# Reshaping a nanobody against an HNH endonuclease

The target was an HNH endonuclease from the Terrabacteria group: MPMNRDLYPSNWKDIALAVKQGVKWRCEHCDRPCRRPKEDWAAFRDRLLNEEDYNWYAETADEVSDDSGLATLVERPQRFTLTVAHLDHDPSNCDRSNLKALCSGCHLAYDAEHHRKNATATRYRRREERGQLSFLAPP

The starting nanobody, numbered sequentially rather than by an antibody scheme: QLQLVESGGGLVQAGGSMRLSCAASGFPLNTVMGWHRQAPGKQRELVAKIAIDVTYYDDSVKGRFTISRDNTKNTVYLQMNSLKVEDTAVYYCAAFGRRGGEKYEYWGQGTQVTVSS

Here is the predicted structure of the unmutated complex.
Amino acid sequence: MPMNRDLYPSNWKDIALAVKQGVKWRCEHCDRPCRRPKEDWAAFRDRLLNEEDYNWYAETADEVSDDSGLATLVERPQRFTLTVAHLDHDPSNCDRSNLKALCSGCHLAYDAEHHRKNATATRYRRREERGQLSFLAPP
Amino acid sequence: QLQLVESGGGLVQAGGSMRLSCAASGFPLNTVMGWHRQAPGKQRELVAKIAIDVTYYDDSVKGRFTISRDNTKNTVYLQMNSLKVEDTAVYYCAAFGRRGGEKYEYWGQGTQVTVSS
Repeated sequence: MPMNRDLYPSNWKDIALAVKQGVKWRCEHCDRPCRRPKEDWAAFRDRLLNEEDYNWYAETADEVSDDSGLATLVERPQRFTLTVAHLDHDPSNCDRSNLKALCSGCHLAYDAEHHRKNATATRYRRREERGQLSFLAPP
Repeated sequence: QLQLVESGGGLVQAGGSMRLSCAASGFPLNTVMGWHRQAPGKQRELVAKIAIDVTYYDDSVKGRFTISRDNTKNTVYLQMNSLKVEDTAVYYCAAFGRRGGEKYEYWGQGTQVTVSS
């Protein structure tokens, strides 16, 4: 479930679908092909092979080592989920210029950078409100 | 250090068989491995590749060549049967993958295969 659906317009699913279709279900950051609606995992893997996307096919799984050092492969279908990010982080601003289709990994990285910058800006603002930056001696 | 080292090439009579090996230690199991070949005066061409559980073959070698991967030995093989003079080339092992969104590729030094009539 989305975190707060009240902040999204009622037609958000249609907006997001149009964006994803406009980029032909590829991540706008890393060009990763992503799963389409009603495309199950097996069908998606077959599509990668039919399109000769062997390097992307290889990313459908990861090597994972156990405690004894034995390497195995674990499938990663979430890597190929396309989402739509609001570039200004305001869910009500659905102008196309504010929307970017990102795979799960790129979207998470984008949000993590925003959270880091926002936390930093909040700390600076609170220090300024206490008068620590311009006329107090540093600690 | 990631490295690809081919072996197994040499001279073979038409209709014969040969197996190439590529030592590929240090490459993750999901690395795309392949064999390419380059005949004199021609461009290097894909022969076969293996990605996880799937293989691909150029039409000129289908039914005659088999790529396989032994992960316990970190080795990729190309079994070549029913060899023809036109299979004469330098054969290169290749590894392709992605790291942090960037593509990478590694190539071996090549091993000569010569098919005599």

All structures and binding effects here were computed, not measured, and may be mistaken.

## CDR1 and the neighbouring loops

The first candidate was N30V + V32F: probably a worse binder than the start. In the binder's CDR1 loop, Asn30 had hydrogen-bonded to the backbone of target Ala58 and Ala61, while Val32 had grazed target Tyr54, Asn55 and Ala58. A valine side chain cannot make those bonds, and phenylalanine needs more room. Either could have mattered, but the variant could not be placed reliably on the target.

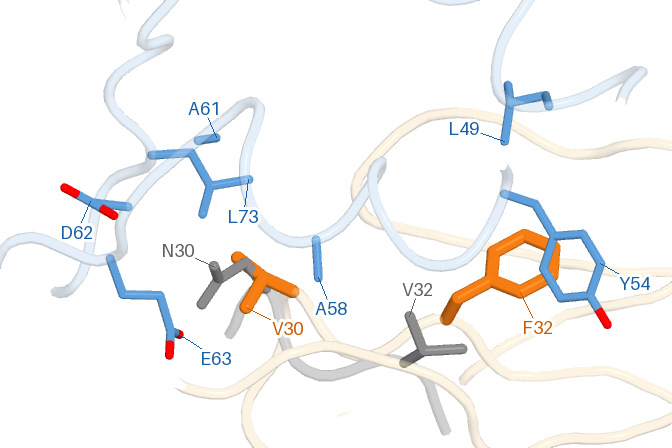
N30V + V32F near target Tyr54, Ala58 and Ala61, with old side chains in gray, new ones in orange and target residues in blue. These views use one predicted model apiece and draw its polar contacts as dashes; the text goes by what most predictions agree on, which may be fewer bonds.

When L29V + D53Q was introduced, predicted binding loosened. Binder Leu29 had rested against target Ala71, Thr72 and Leu73. Binder Asp53, in CDR2, had formed a salt bridge with target Arg45 and a hydrogen bond with target Tyr57. Valine's shorter reach and glutamine's lack of charge were both plausible costs, though the new contacts were uncertain.

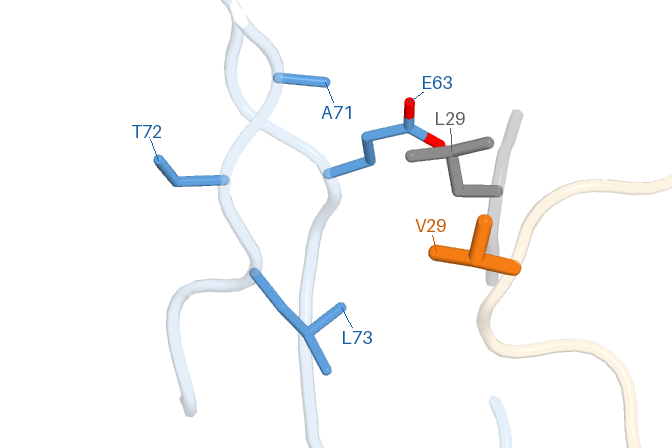
L29V beside target Glu63, Ala71, Thr72 and Leu73.

The N30W + F96N variant was dropped, as it was expected to bind less well. Tryptophan put a large ring system where binder Asn30 had met the target backbone, and asparagine replaced a CDR3 ring that had only brushed target Asn55. Crowding at position 30 was one possible cause, with no dependable structure to confirm it.

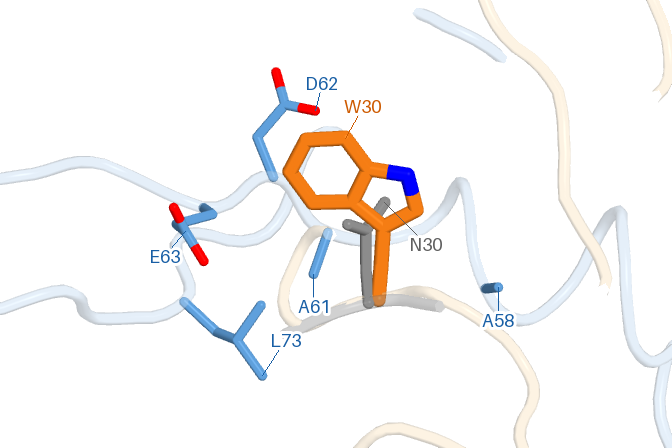
N30W, overlaid on the earlier design's pose, near target Ala58, Ala61 and Leu73.

With P28H + R98Y included, the binder was predicted to fall short of the start. Its Pro28 had lain against target Glu63, and its Arg98, in CDR3, against target Trp56 and Glu59. The changes removed proline's backbone restraint and a positive charge near an acidic residue. No clear binding arrangement emerged to show whether either mattered.

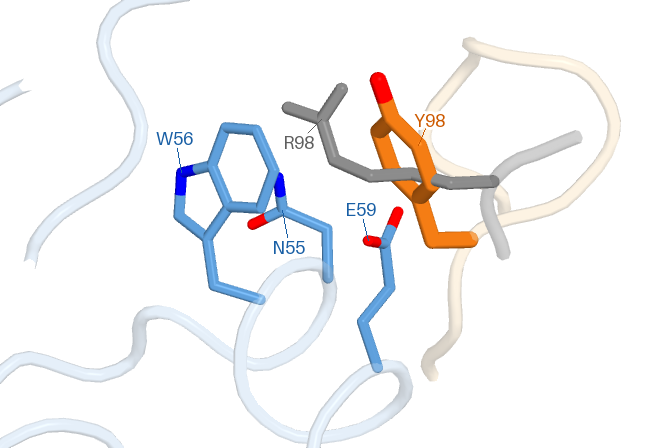
R98Y beside target Asn55, Trp56 and Glu59.

The binder bearing L29S + V32I underperformed the start in the predictions. Small, polar serine is a poor substitute for leucine against a greasy neighbour like target Leu73, while isoleucine added bulk near target Tyr54. Lost packing was a reasonable guess, but the variant's position on the target remained unresolved.

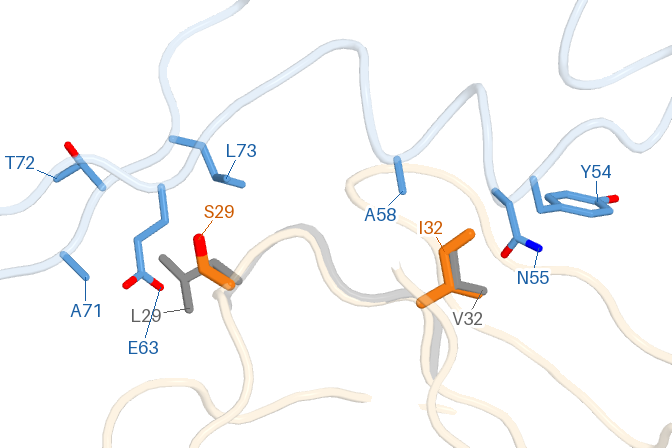
L29S + V32I, overlaid on the earlier design's pose, near target Tyr54, Ala58, Glu63 and Leu73.

## CDR2 and the target's helical face

Next came L29P + K49V: probably a neutral change, so the start remained the best design so far. Binder Pro29 lost leucine's backbone hydrogen bond to target Glu63 but sat against that residue and target Leu73. In CDR2, Val49 kept lysine's contact with target Tyr54.

The binder also shifted. Its Val32 met target Tyr57, and its Tyr56 reached target Leu49 and hydrogen-bonded to target Asn50, while binder Ile52, Asp53 and Val54 gave up contacts. The gains and losses may have roughly cancelled.

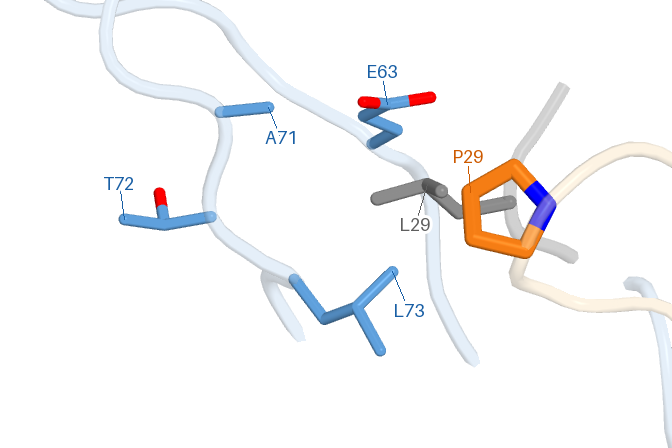
L29P beside target Glu63, Ala71, Thr72 and Leu73.

Introducing Y56K + F96Y gave tighter predicted binding, and both changes were carried forward. Binder Tyr56 had leaned on target Tyr54. Lys56 instead formed a salt bridge with target Asp46, hydrogen-bonded to target Asn50 and lay against target Leu49. Lysine suits such a patch, with a hydrocarbon stem for the leucine and a charged tip for the polar partners.

In CDR3, Tyr96 now rested on target Tyr54. Elsewhere, binder Val32 reached target Tyr57 and binder Lys49 bonded to the backbone of target Leu49, although binder Asp53 lost its bond to Tyr57. The new lysine contacts were an appealing explanation, but neither change was tested alone.

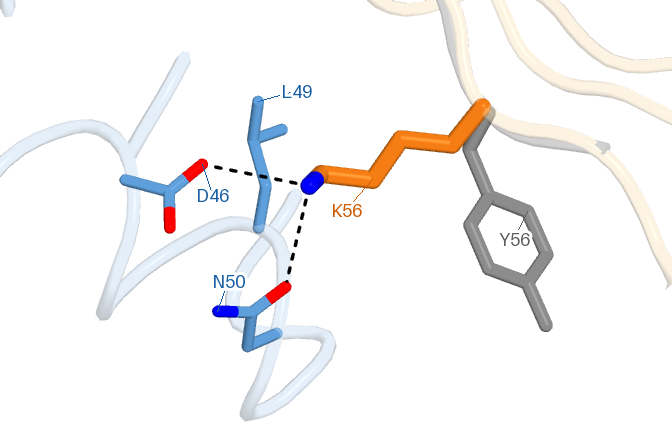
Y56K near target Asp46, Leu49 and Asn50, with the earlier binder overlaid on the variant's pose.

## Around target Ala58, Ala61 and Leu73

The N30G + I52G variant was discarded, with far weaker modelled binding than the best design so far. Glycine removed both binder Asn30's grip on target Ala58 and Ala61 and binder Ile52's side chain, which had touched target Tyr57 and Leu73. No trustworthy complex was found. Empty space and floppier loops could both have contributed.

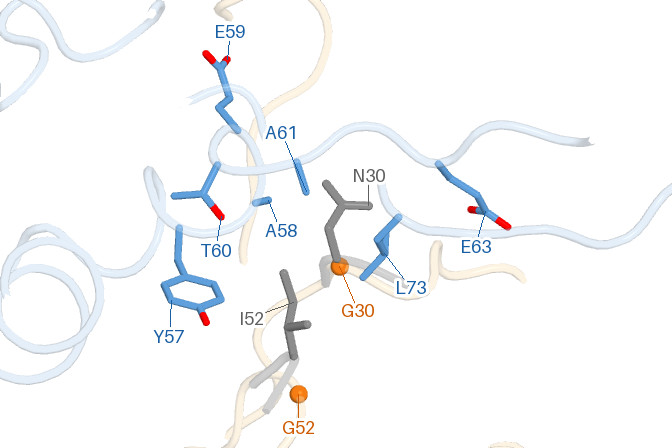
N30G + I52G near target Tyr57, Ala58, Ala61 and Leu73.

With N30L + K103W in place, the binder was predicted to outbind the best design so far, and it took over that role. Binder Leu30 gave up asparagine's hydrogen bonds and nestled among target Tyr57, Ala58, Ala61 and Leu73, a largely nonpolar group well matched to leucine. In CDR3, Trp103 kept lysine's contact with target Asn55 and added target Tyr54.

Some contacts went, including binder Ile52's with target Tyr57 and a backbone hydrogen bond from binder Gly97 to target Asn55. Burying more nonpolar surface, at either changed site or both, may have outweighed those losses.

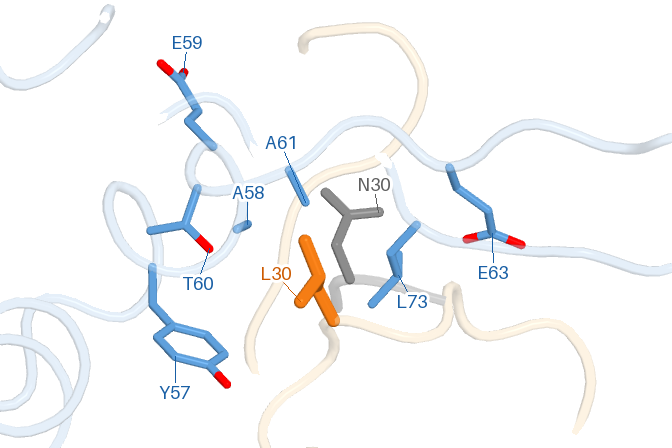
N30L among target Tyr57, Ala58, Ala61 and Leu73.

Then came L29S + L30N: probably a far worse binder. Binder Asn30 recovered its bonds to the backbone of target Ala58 and Ala61, and binder Ser29 hydrogen-bonded to target Glu63. However, the packing of both leucines vanished, including their shared contact with target Leu73, and binder Arg98 no longer lay against target Glu59. This suggested that hydrogen bonds could not make up for the pair's nonpolar cover.

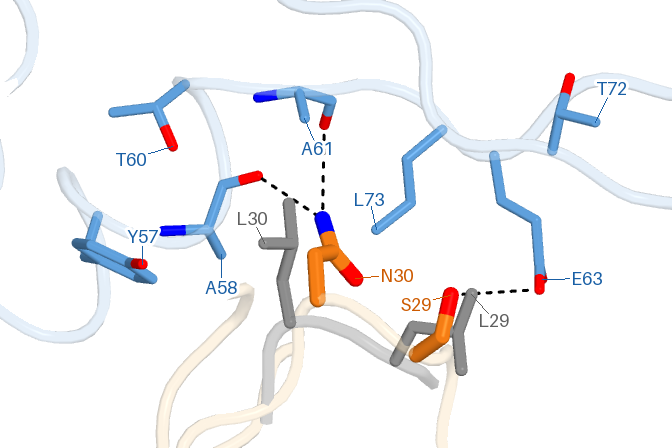
L29S + L30N near target Ala58, Ala61, Glu63 and Leu73.

## CDR3, CDR1 and the surface from target Tyr54 to Glu63

When Y96E + W103H went in, computed binding became much looser. Binder Tyr96 and Trp103 had both pressed against target Tyr54, with the tryptophan also touching target Asn55. Glutamate's charge is costly to bury, and histidine is smaller and more polar than tryptophan. The pair may have suited that aromatic surface poorly, though its contacts could not be established.

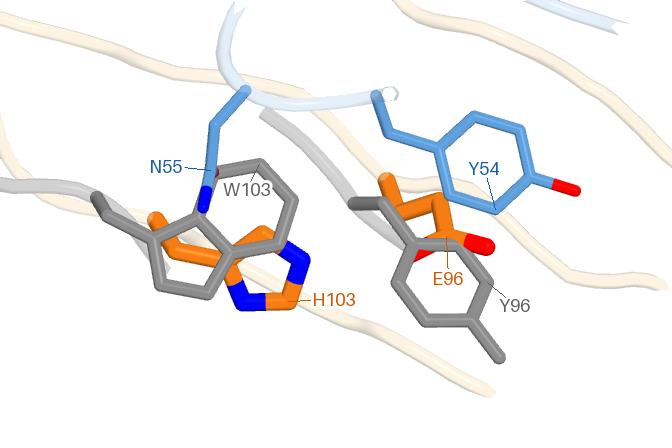
Y96E + W103H beside target Tyr54 and Asn55.

The P28V + L29F variant was set aside, predicted to bind far worse. Binder Pro28 had only skimmed target Glu63, whereas binder Leu29 had fitted against target Glu63, Ala71 and Leu73. Phenylalanine is nonpolar too, so perhaps its broad ring fitted badly, or losing proline altered the loop. Without a credible bound structure, the cause stayed open.

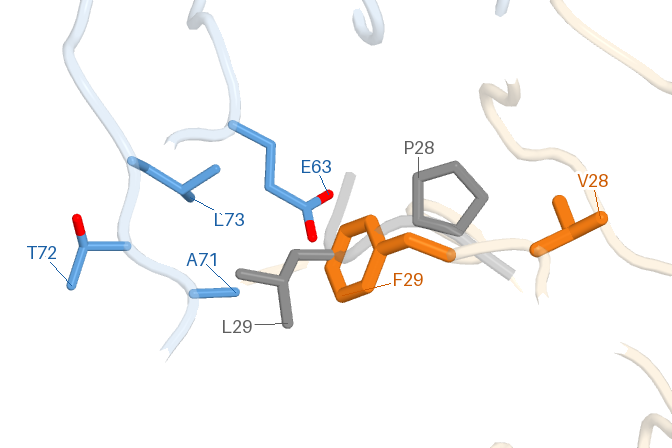
P28V + L29F, overlaid on the earlier design's pose, near target Glu63, Ala71 and Leu73.

With L29S + L30G + V32R included, the binder was expected to trail the best design so far by a wide margin. Both CDR1 leucines were gone, and a long, charged arginine replaced the valine that had sat against target Tyr54 and Tyr57. The prediction settled on no convincing placement, plausibly because so much of the loop's nonpolar surface had disappeared at once.

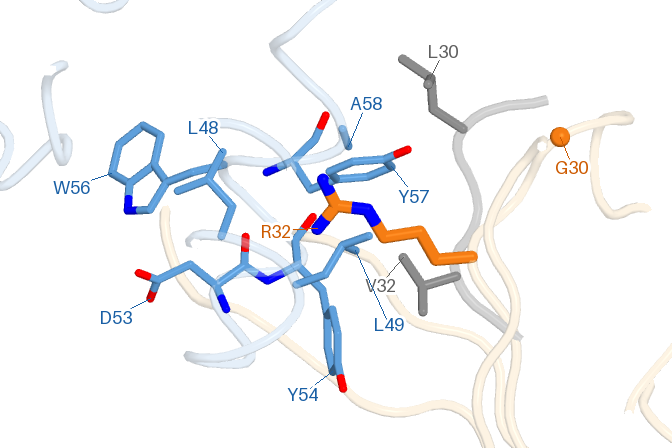
L30G + V32R, overlaid on the earlier design's pose, near target Leu49, Tyr54, Tyr57 and Ala58.

The binder bearing Y96F + R98G + W103P outperformed the best design so far in predicted binding, and all three CDR3 changes were kept. Phe96 held tyrosine's contact with target Tyr54. Gly98 surrendered arginine's salt bridge with target Glu59 and only grazed target Asn55 and Ala58. Pro103 stayed against target Asn55 but no longer reached Tyr54.

Those direct contacts did not explain the gain. Nearby, though, the backbone of binder Gly100 formed new hydrogen bonds to target Asn55 and Glu59. Binder Lys56 also gained packing against target Leu49, while binder Leu30 lost target Tyr57. Glycine permits unusual backbone angles and proline restricts them, so together they may have reshaped CDR3 to present its backbone to the target.

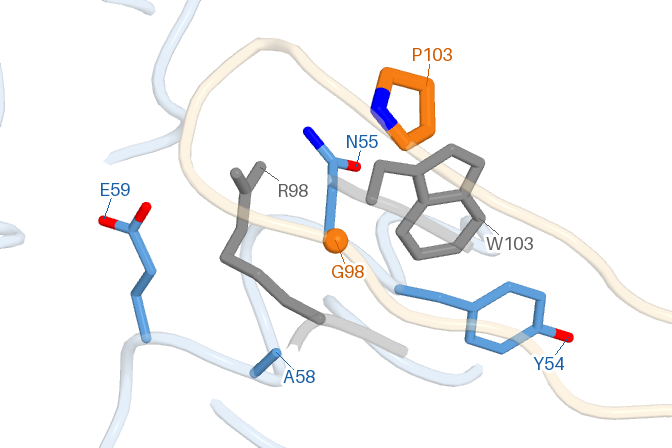
R98G + W103P near target Tyr54, Asn55, Ala58 and Glu59.

Another candidate was L29N + F96Y: probably a worse binder, and not retained. Binder Asn29 hydrogen-bonded to target Glu63 but lost leucine's snug contact with that residue and target Leu73. Binder Tyr96 met target Tyr54 just as phenylalanine had. That made position 29 the likelier source of the loss, although the changes were not separated.

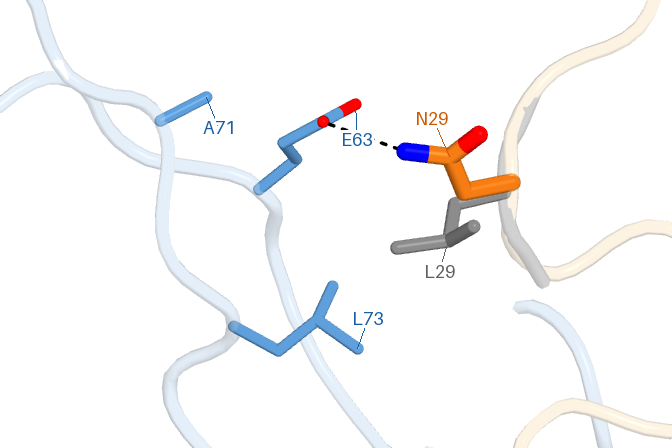
L29N beside target Glu63, Ala71 and Leu73.

## The whole interface

The best design overall carried N30L + Y56K + R98G + K103P, with position 96 back at its original phenylalanine. It was predicted to bind far better than the start, and its interface was modelled with confidence.

Its sequence was: QLQLVESGGGLVQAGGSMRLSCAASGFPLLTVMGWHRQAPGKQRELVAKIAIDVTKYDDSVKGRFTISRDNTKNTVYLQMNSLKVEDTAVYYCAAFGGRGGEPYEYWGQGTQVTVSS

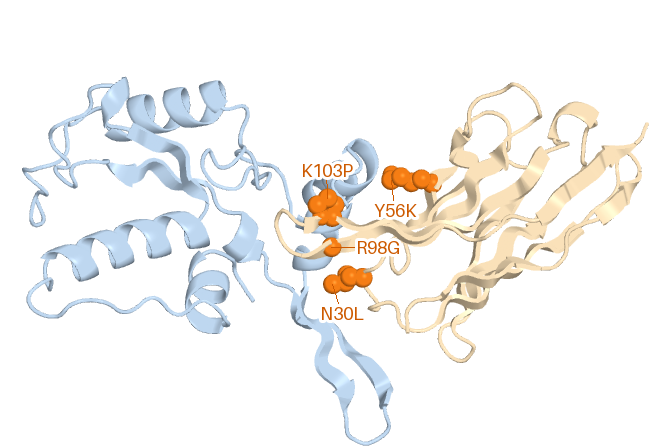
The final complex, with the target in pale blue, the binder in pale orange and side chains that differ from the start as orange spheres.

In CDR1, the predictions favored medium-sized nonpolar side chains. Binder Leu29 and Leu30 covered target Leu73 and its neighbours, and the compact Val32 fitted against target Tyr54 and Tyr57. In CDR2, they favored a long, positive side chain at position 56, reaching target Asp46 and Asn50. Binder Lys49 added hydrogen bonds to target Tyr54 and the backbone of target Leu49, while binder Ala51, Ile52 and Val54 supplied nonpolar contacts. In CDR3, they favored an aromatic ring at 96 against target Tyr54, along with Gly98 and Pro103 in a loop whose backbone bonded to target Asn55 and Glu59.

Because changes always came in groups, the warnings apply to combinations. The predictions disfavored those that put a polar residue, valine or phenylalanine at binder position 29, glycine, valine or tryptophan at 30, or a larger side chain at 32, as well as glutamate at 96 paired with histidine at 103. They leaned toward close-fitting nonpolar cover around target Tyr54 and Leu73, supported by well-placed charge and backbone hydrogen bonds.